The target is a TetR-family transcriptional regulator from Pseudoleptotrichia goodfellowii, or possibly one domain of it. Its site is formed by helices and adjoining loops, with both hydrophobic and charged side chains. All structures and binding effects here are computed rather than measured.

Target sequence: MRKIDKKLNGTYEKILQTTIKLIQEEGSKNLTMKKVAEKAKVNKALVNYHFTGKENLIKEAVSVMSKDLWAIFDVLDNYDLDARSRFKKFLTDFLNQLVKFKESVKYLLCEGEFLFDEQRQFSAYVKNVGLPKMKKVLFEIIGEESRVSENLIIMQMLGALALPNLINSKENGVFKFKLPEIEKQVEIIVERL

The starting design, a 63-residue minibinder with two helices: MTSKERIEKAIKNFSEFMYDLAQFIYEKRKKGEITDDDEDDILIDLFIGLVMLALIIDEILNA

Predicted complex (target, then binder):
Amino acid sequence: MRKIDKKLNGTYEKILQTTIKLIQEEGSKNLTMKKVAEKAKVNKALVNYHFTGKENLIKEAVSVMSKDLWAIFDVLDNYDLDARSRFKKFLTDFLNQLVKFKESVKYLLCEGEFLFDEQRQFSAYVKNVGLPKMKKVLFEIIGEESRVSENLIIMQMLGALALPNLINSKENGVFKFKLPEIEKQVEIIVERL
Amino acid sequence: MTSKERIEKAIKNFSEFMYDLAQFIYEKRKKGEITDDDEDDILIDLFIGLVMLALIIDEILNA
């Protein structure tokens, strides 16, 4: 990589990381190229040069954020841990990241029509990498007959874990109580296996 | 019924719906009416749909 390319990649990366932080803190709807430029301490023309508009900037930021989700599936192959420990850590990390990146996930799935390729890449990774790894670990936990209950376990975990935590991720007033920590919720679900 | 109790009941009912749907899909696969690959696609679509629903509910409740 040439020195000039490294310098341009450094500014590109700085703009991108600034955008990711703003999306996480404030969501994508109020994001502007001006705000990104101010926070990254670069002029707006340079932001436009690298990203050619707000939509492409958000597209690149969402793409980077989703790579953290892909890495979470790697723990399912970490044989330093037993199968139950791998599955508990996977579910805990996955749900924590889903909540942490809720605004990016919302933009990817619900608001960003121009993100169809990113949506397809997400689905393909889950189908071809994530789901096979999950099913393999579930088989290690409960054995051959688990094919019948693997899909049931996955469906129940999605319903019981994802929905409440996405709705009740803040300390605020929809519920007048706090859910247990995600790790504790995962422990309860996995113990029933 | 309190708001907490209503939400807990809704979560329970949704979880029961997801269980019934998963059983229906599994039975179709066992009968050969859909493939293993079809079942995986449906599960992924249901997960995505669940996340979208949760995000919409969160938006409505925090509007």
């Amino acid at each position: 990589m040439r020195k000039i390319d490294k310098k341009l990649n450094g500014t590109y990366e700085k703009i991108l990381q600034t955008t990711i932080k703003l999306i996480q803190e404030e969501g994508s709807k109020n994001l502007t190229m001006k705000k990104v430029a101010e926070k990254a301490k670069v002029n707006k023309a340079l932001v436009n040069y690298h990203f050619t508009g707000k939509e492409n900037l958000i597209k690149e930021a969402v793409s980077v954020m989703s790579k953290d989700l892909w890495a979470i599936f790697d723990v399912l192959d970490n044989y330093d841990l037993d199968a139950r420990s791998r599955f508990k850590k996977f579910l805990t990390d996955f749900l924590n990241q889903l909540v942490k990146f809720k605004e990016s996930v919302k933009y990817l799935l619900c608001e960003g029509e121009f993100l169809f390729d990113e949506q397809r890449q997400f689905s393909a990774y889950v189908k071809n990498v994530g789901l096979p790894k999950m099913k393999k670990v579930l088989f290690e936990i409960i054995g051959e007959e688990s094919r019948v209950s693997e899909n049931l376990i996955i469906m129940q975990m999605l319903g019981a874990l994802a929905l409440p935590n996405l709705i009740n991720s803040k300390e605020n007033g929809v519920f007048k109580f706090k859910l247990p920590e995600i790790e504790k919720q995962v422990e309860i679900i996995v113990e029933r296996l | 019924m309190t708001s907490k109790e209503r939400i807990e009941k809704a979560i329970k009912n949704f979880s029961e719906f997801m269980y019934d749907l998963a059983q229906f899909i599994y039975e179709k696969r066992k009968k050969g009416e859909i493939t293993d690959d079809d079942e995986d696609d449906i599960l992924i679509d249901l997960f995505i749909g669940l996340v979208m629903l949760a995000l919409i509910i969160d938006e409505i409740l925090n509007a």

Each variant is compared with its parent, the best design so far. Mutations always refer to the binder. The starting design has no reliable pose on the target, so its residues have no assignable contacts.

The first variant, E39H+L46S+F47V+D58Q, removes two acids and shrinks two hydrophobic side chains in helix 2. Grafting it onto the parent loosens the predicted grip on the target. No dependable pose emerges to explain why.

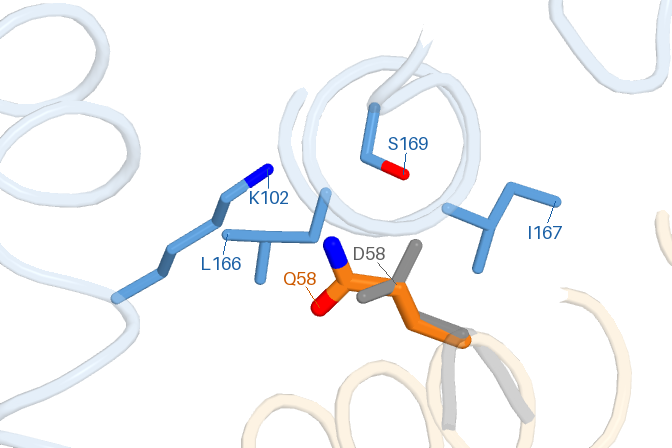
D58Q near target K102, L166, I167 and S169, with the old side chain gray, the new one orange and target residues blue. Only one of the repeated predictions is pictured each time, with dashes for its possible hydrogen bonds; a bond that most other predictions lack is treated as absent in the text.

I7M+E39T+L55Q+N62Q changes one position in helix 1 and three in helix 2. The outcome is no real change in predicted binding, and the placement remains uncertain.

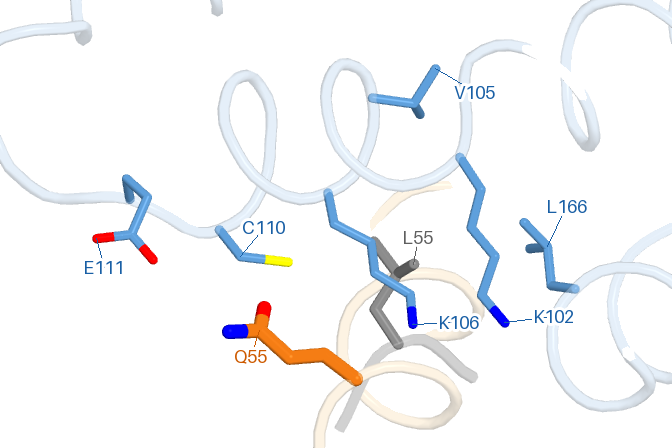
L55Q near target K102, V105, K106 and C110.

Consider I7R+Y19W+D40R+F47W, which puts an arginine and a tryptophan in each helix. Predicted affinity is lower than the parent's. With neither design reliably docked, the cause is unknown.

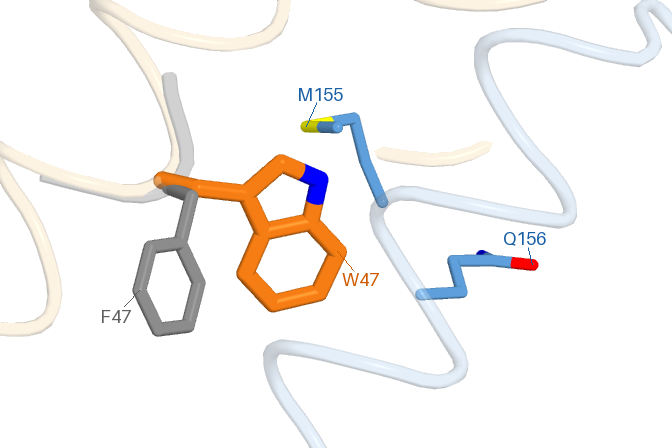
F47W near target M155 and Q156, with the old binder laid onto the new pose.

Y26W+F47H+L50Y+I57L enlarges an aromatic in helix 1 and alters three hydrophobic positions in helix 2. Adding these to the parent weakens its modelled hold, again without a pose to interpret.

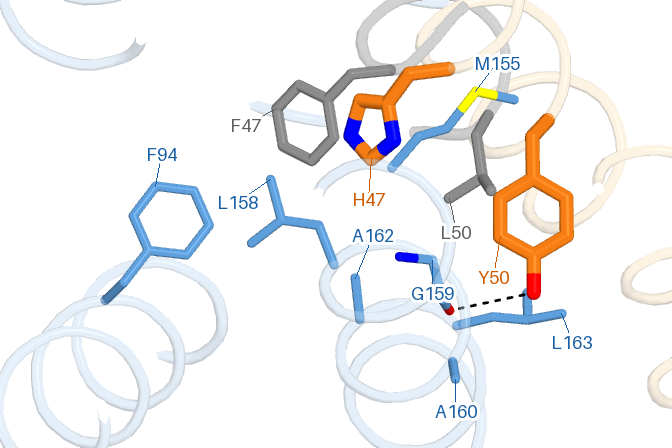
F47H+L50Y near target F94, M155, L158, A162 and L163.

Y26W+E39D+F47L+L50R places a positive charge in the greasy middle of helix 2. The result is a predicted loss of binding, with the pose still unsettled. Every variant so far that replaces binder F47 fares worse, although none changes it alone.

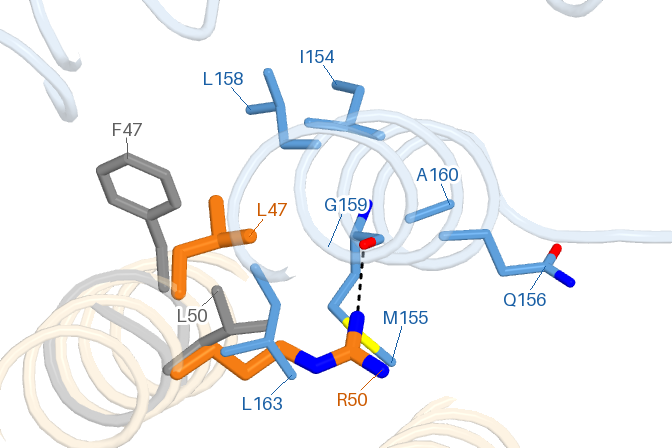
F47L+L50R near target M155, L158, G159 and L163.

Take K12R+Y19D+Y26D+R29E, which makes helix 1 much more acidic. Computed affinity is neither raised nor lowered, and the binder still finds no definite seat.

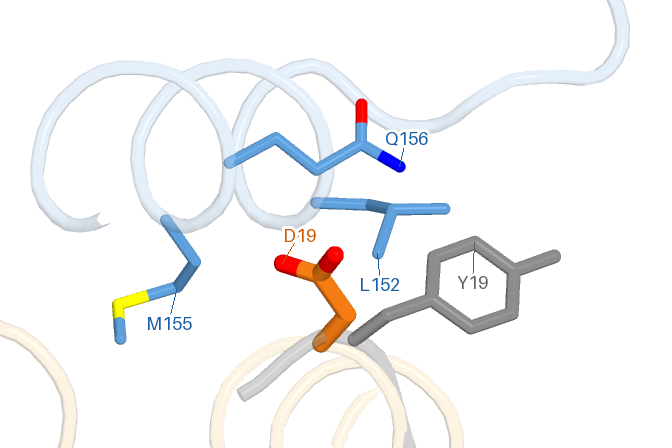
Y19D near target L152, M155 and Q156.

A10G+I34M+D37S removes a methyl group in helix 1, changes the connecting loop and neutralizes an acid early in helix 2. Grafting it onto the parent greatly improves the predicted grip, and it becomes the new parent. A clear pose now appears: binder S37 hydrogen-bonds to target K127, G10 grazes target L109 and C110, and M34 has no lasting contact. Glycine may let helix 1 sit closer to the target, but the three contributions cannot be separated.

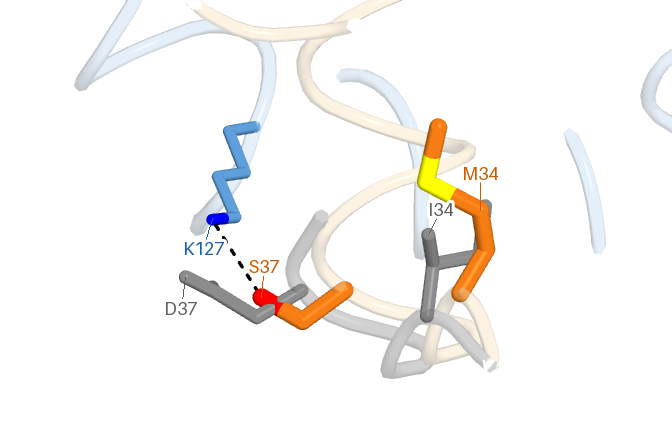
D37S and I34M with target K127.

N13D+L50H+M52V alters three contact residues. Binder N13 hydrogen-bonds to the backbone of target L109 and rests against L109 and F116. L50 lies on target G159, and M52 on target L109 and F114. The outcome is a large predicted loss of binding. D13 makes no stable contact, H50 shifts to target L163, and V52 no longer reaches F114. Binder K9 and F17 also lose target E111 and F116, respectively. Aspartate lacks the amide's hydrogen-bond donor, which may help explain why helix 1 loosens.

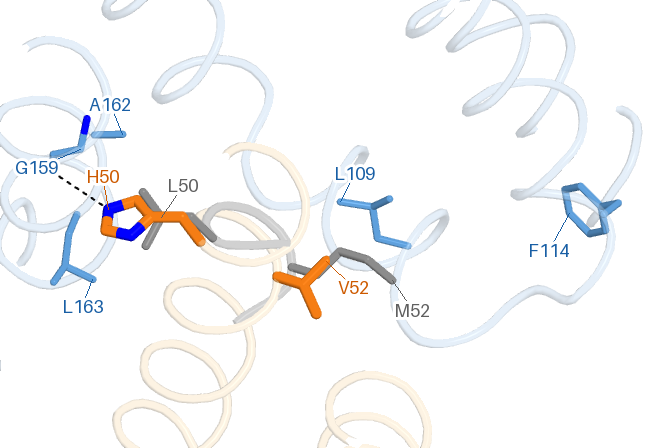
M52V+L50H near target L109, F114, G159 and L163.

Consider L46M+L55I+I57M, all hydrophobic swaps in helix 2. Binder L46 only brushes target M155, L55 lies against target K102, V105 and K106, and I57 against target I167. Predicted affinity stays about level, so the parent is kept. M46 remains marginal, I55 adds target L109, and M57 loses its contact. Elsewhere, binder V51 gains target L98 and L61 gains target V174 and F175, while F17 loses target F116. These changes may roughly cancel.

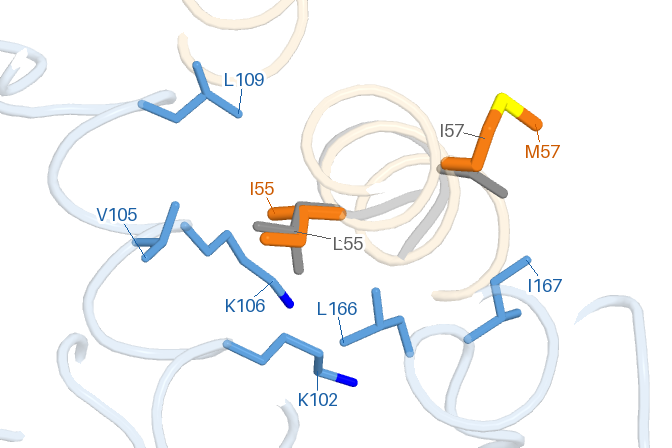
L55I+I57M near target K102, V105, K106, L109 and I167.

In R6P+D45T+L55F+E59N, binder R6 starts against target C110 and E111, and D45 skims target Q119 and S123. L55 occupies its pocket by target V105, and E59 forms a salt bridge with target K106. Introducing these mutations loosens the modelled grip. P6 keeps only E111, T45 loses contact, and N59 offers K106 a neutral hydrogen bond. F55 reaches further, to target C110 and L166, but binder M1 and K9 shed contacts. Proline may disturb helix 1, and losing the charge pair probably adds to the cost.

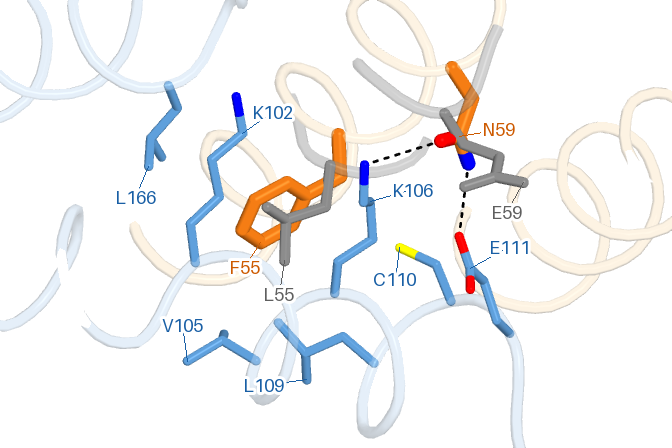
L55F+E59N near target V105, K106, C110 and L166.

R6L+K9Y+D40S+A54M touches both helices. Binder R6 and K9 lean on target C110 and E111, and K9 hydrogen-bonds to the backbone of target E111 and G112. D40 touches target L131, pairs with K135 and hydrogen-bonds to N151, while A54 sits against target L166. The outcome is a steep drop in predicted binding. The pose is no longer reliable, plausibly because polar anchors disappear from both helices while methionine crowds the space alanine filled.

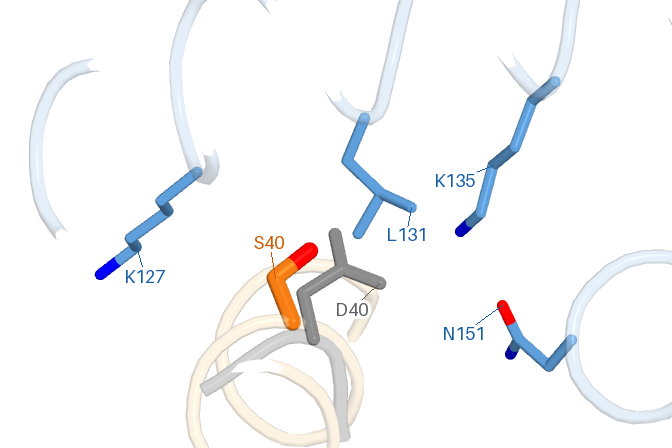
D40S near target K127, L131, K135 and N151.

Take N13Q+Y19D+D38V+E39D. Binder N13 bonds to the backbone of target L109, Y19 and D38 have no persistent contacts, and E39 just reaches target N151. Predicted affinity is raised, and this variant becomes the parent. Q13 hydrogen-bonds to the backbone of target L108, L109, G112 and F114, and lies against F114. The other three positions stay peripheral. Binder S37 adds a backbone hydrogen bond to target K127 and L61 gains target F175, though E59 loses its packing on target K106. Glutamine's longer reach is the likeliest explanation, but it is not tested alone.

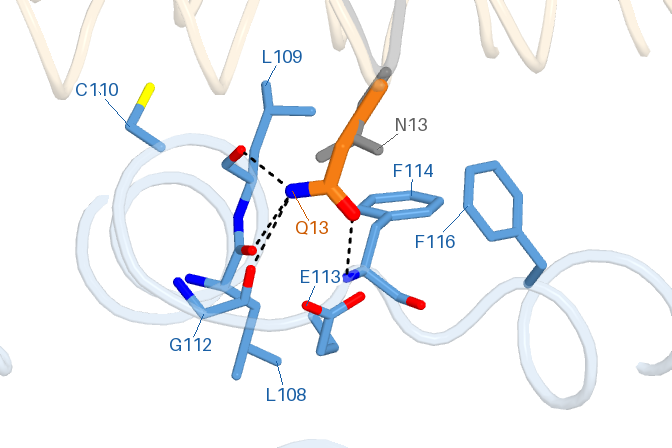
N13Q near target L108, L109, G112 and F114.

In G10N+F47L+L55Q+D58W, binder G10 starts close to target L109 and C110, and F47 nestles against target F94, L158 and A162. L55 covers target K102, V105 and K106, and D58 forms salt bridges with both lysines. Grafting these mutations onto the parent sharply loosens its predicted grip. N10 only grazes C110, L47 keeps only L158, and Q55 only K106. W58 gives up the salt bridges for glancing contact with target L166, I167 and S169. Hydrophobic fit and charge pairing deteriorate together, which likely explains the size of the loss.

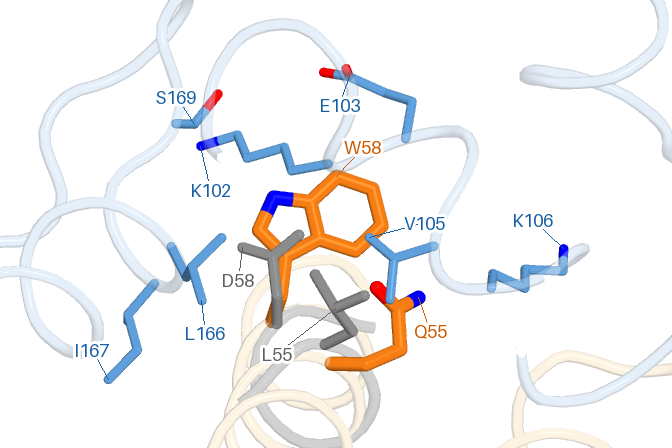
D58W+L55Q near target K102, V105, K106 and I167.

G10A+F17H+S37D restores two starting residues and changes binder F17, which rests on target F116 and Q119. G10 borders target L109 and C110, and S37 hydrogen-bonds to target K127. The outcome is a loss of predicted binding, even though A10 presses on C110 and D37 forms a salt bridge with K127. H17 merely brushes Q119, and binder Q13 loses its bonds to target L108, L109 and G112. The added methyl or the lost phenyl ring may displace helix 1.

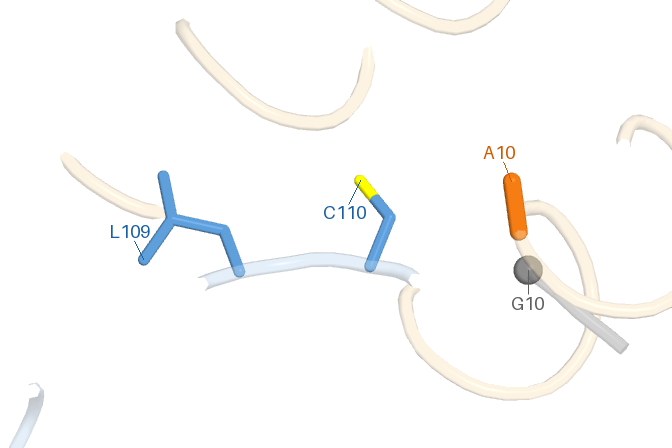
G10A near target L109 and C110.

Consider Q13D+S37D+L53A. Binder Q13 holds the target backbone around L108 to F114, S37 bonds to target K127, and L53 has no regular target contact. Predicted affinity is far below the parent's, and no trustworthy pose remains. Since the previous variant stays docked with D37, suspicion falls on D13, which cannot donate hydrogen bonds to backbone carbonyls. L53A might also weaken the binder's own fold.

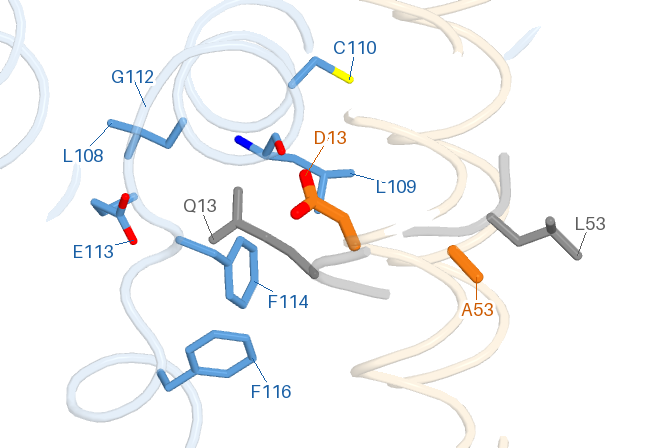
Q13D+L53A with target L108, L109, G112 and F114, the variant laid onto the parent's pose.

The best design carries A10G+N13Q+Y19D+I34M+D37S+D38V+E39D. It has a confidently modelled interface and is predicted to bind far better than the start.

Its sequence: MTSKERIEKGIKQFSEFMDDLAQFIYEKRKKGEMTDSVDDDILIDLFIGLVMLALIIDEILNA

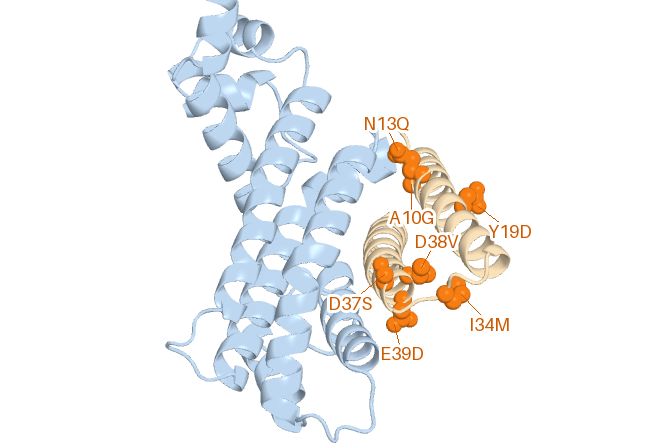
The final complex, with the target pale blue, the binder pale orange and side chains that differ from the start as orange spheres.

The predictions favor a helix 1 that fits closely around target L108 to F116. On the binder, that means basic R6 and K9 by target E111, glycine at 10, a long neutral amide at 13 and phenylalanine at 17.

Along helix 2, they favor a hydrophobic face: binder L43 and I44 on target L131, F47 against target F94, L158 and A162, M52 on target L109 and F114, and leucine or isoleucine at 55 by target V105. Binder V51, A54, I57 and L61 cover target L166, I167, V174 and F175. Acids flank this face, with binder D40 meeting target K135, D41 meeting K127, and D58 and E59 meeting the K102 and K106 pair. Binder position 37 fares best in designs carrying serine.

The predictions disfavor aspartate at binder position 13, proline at 6, smaller side chains at 17, 47 and 52, polar residues at 50 and 55, and removal of the lysine-paired acids. Every mutation is tested alongside others, so each preference remains an inference.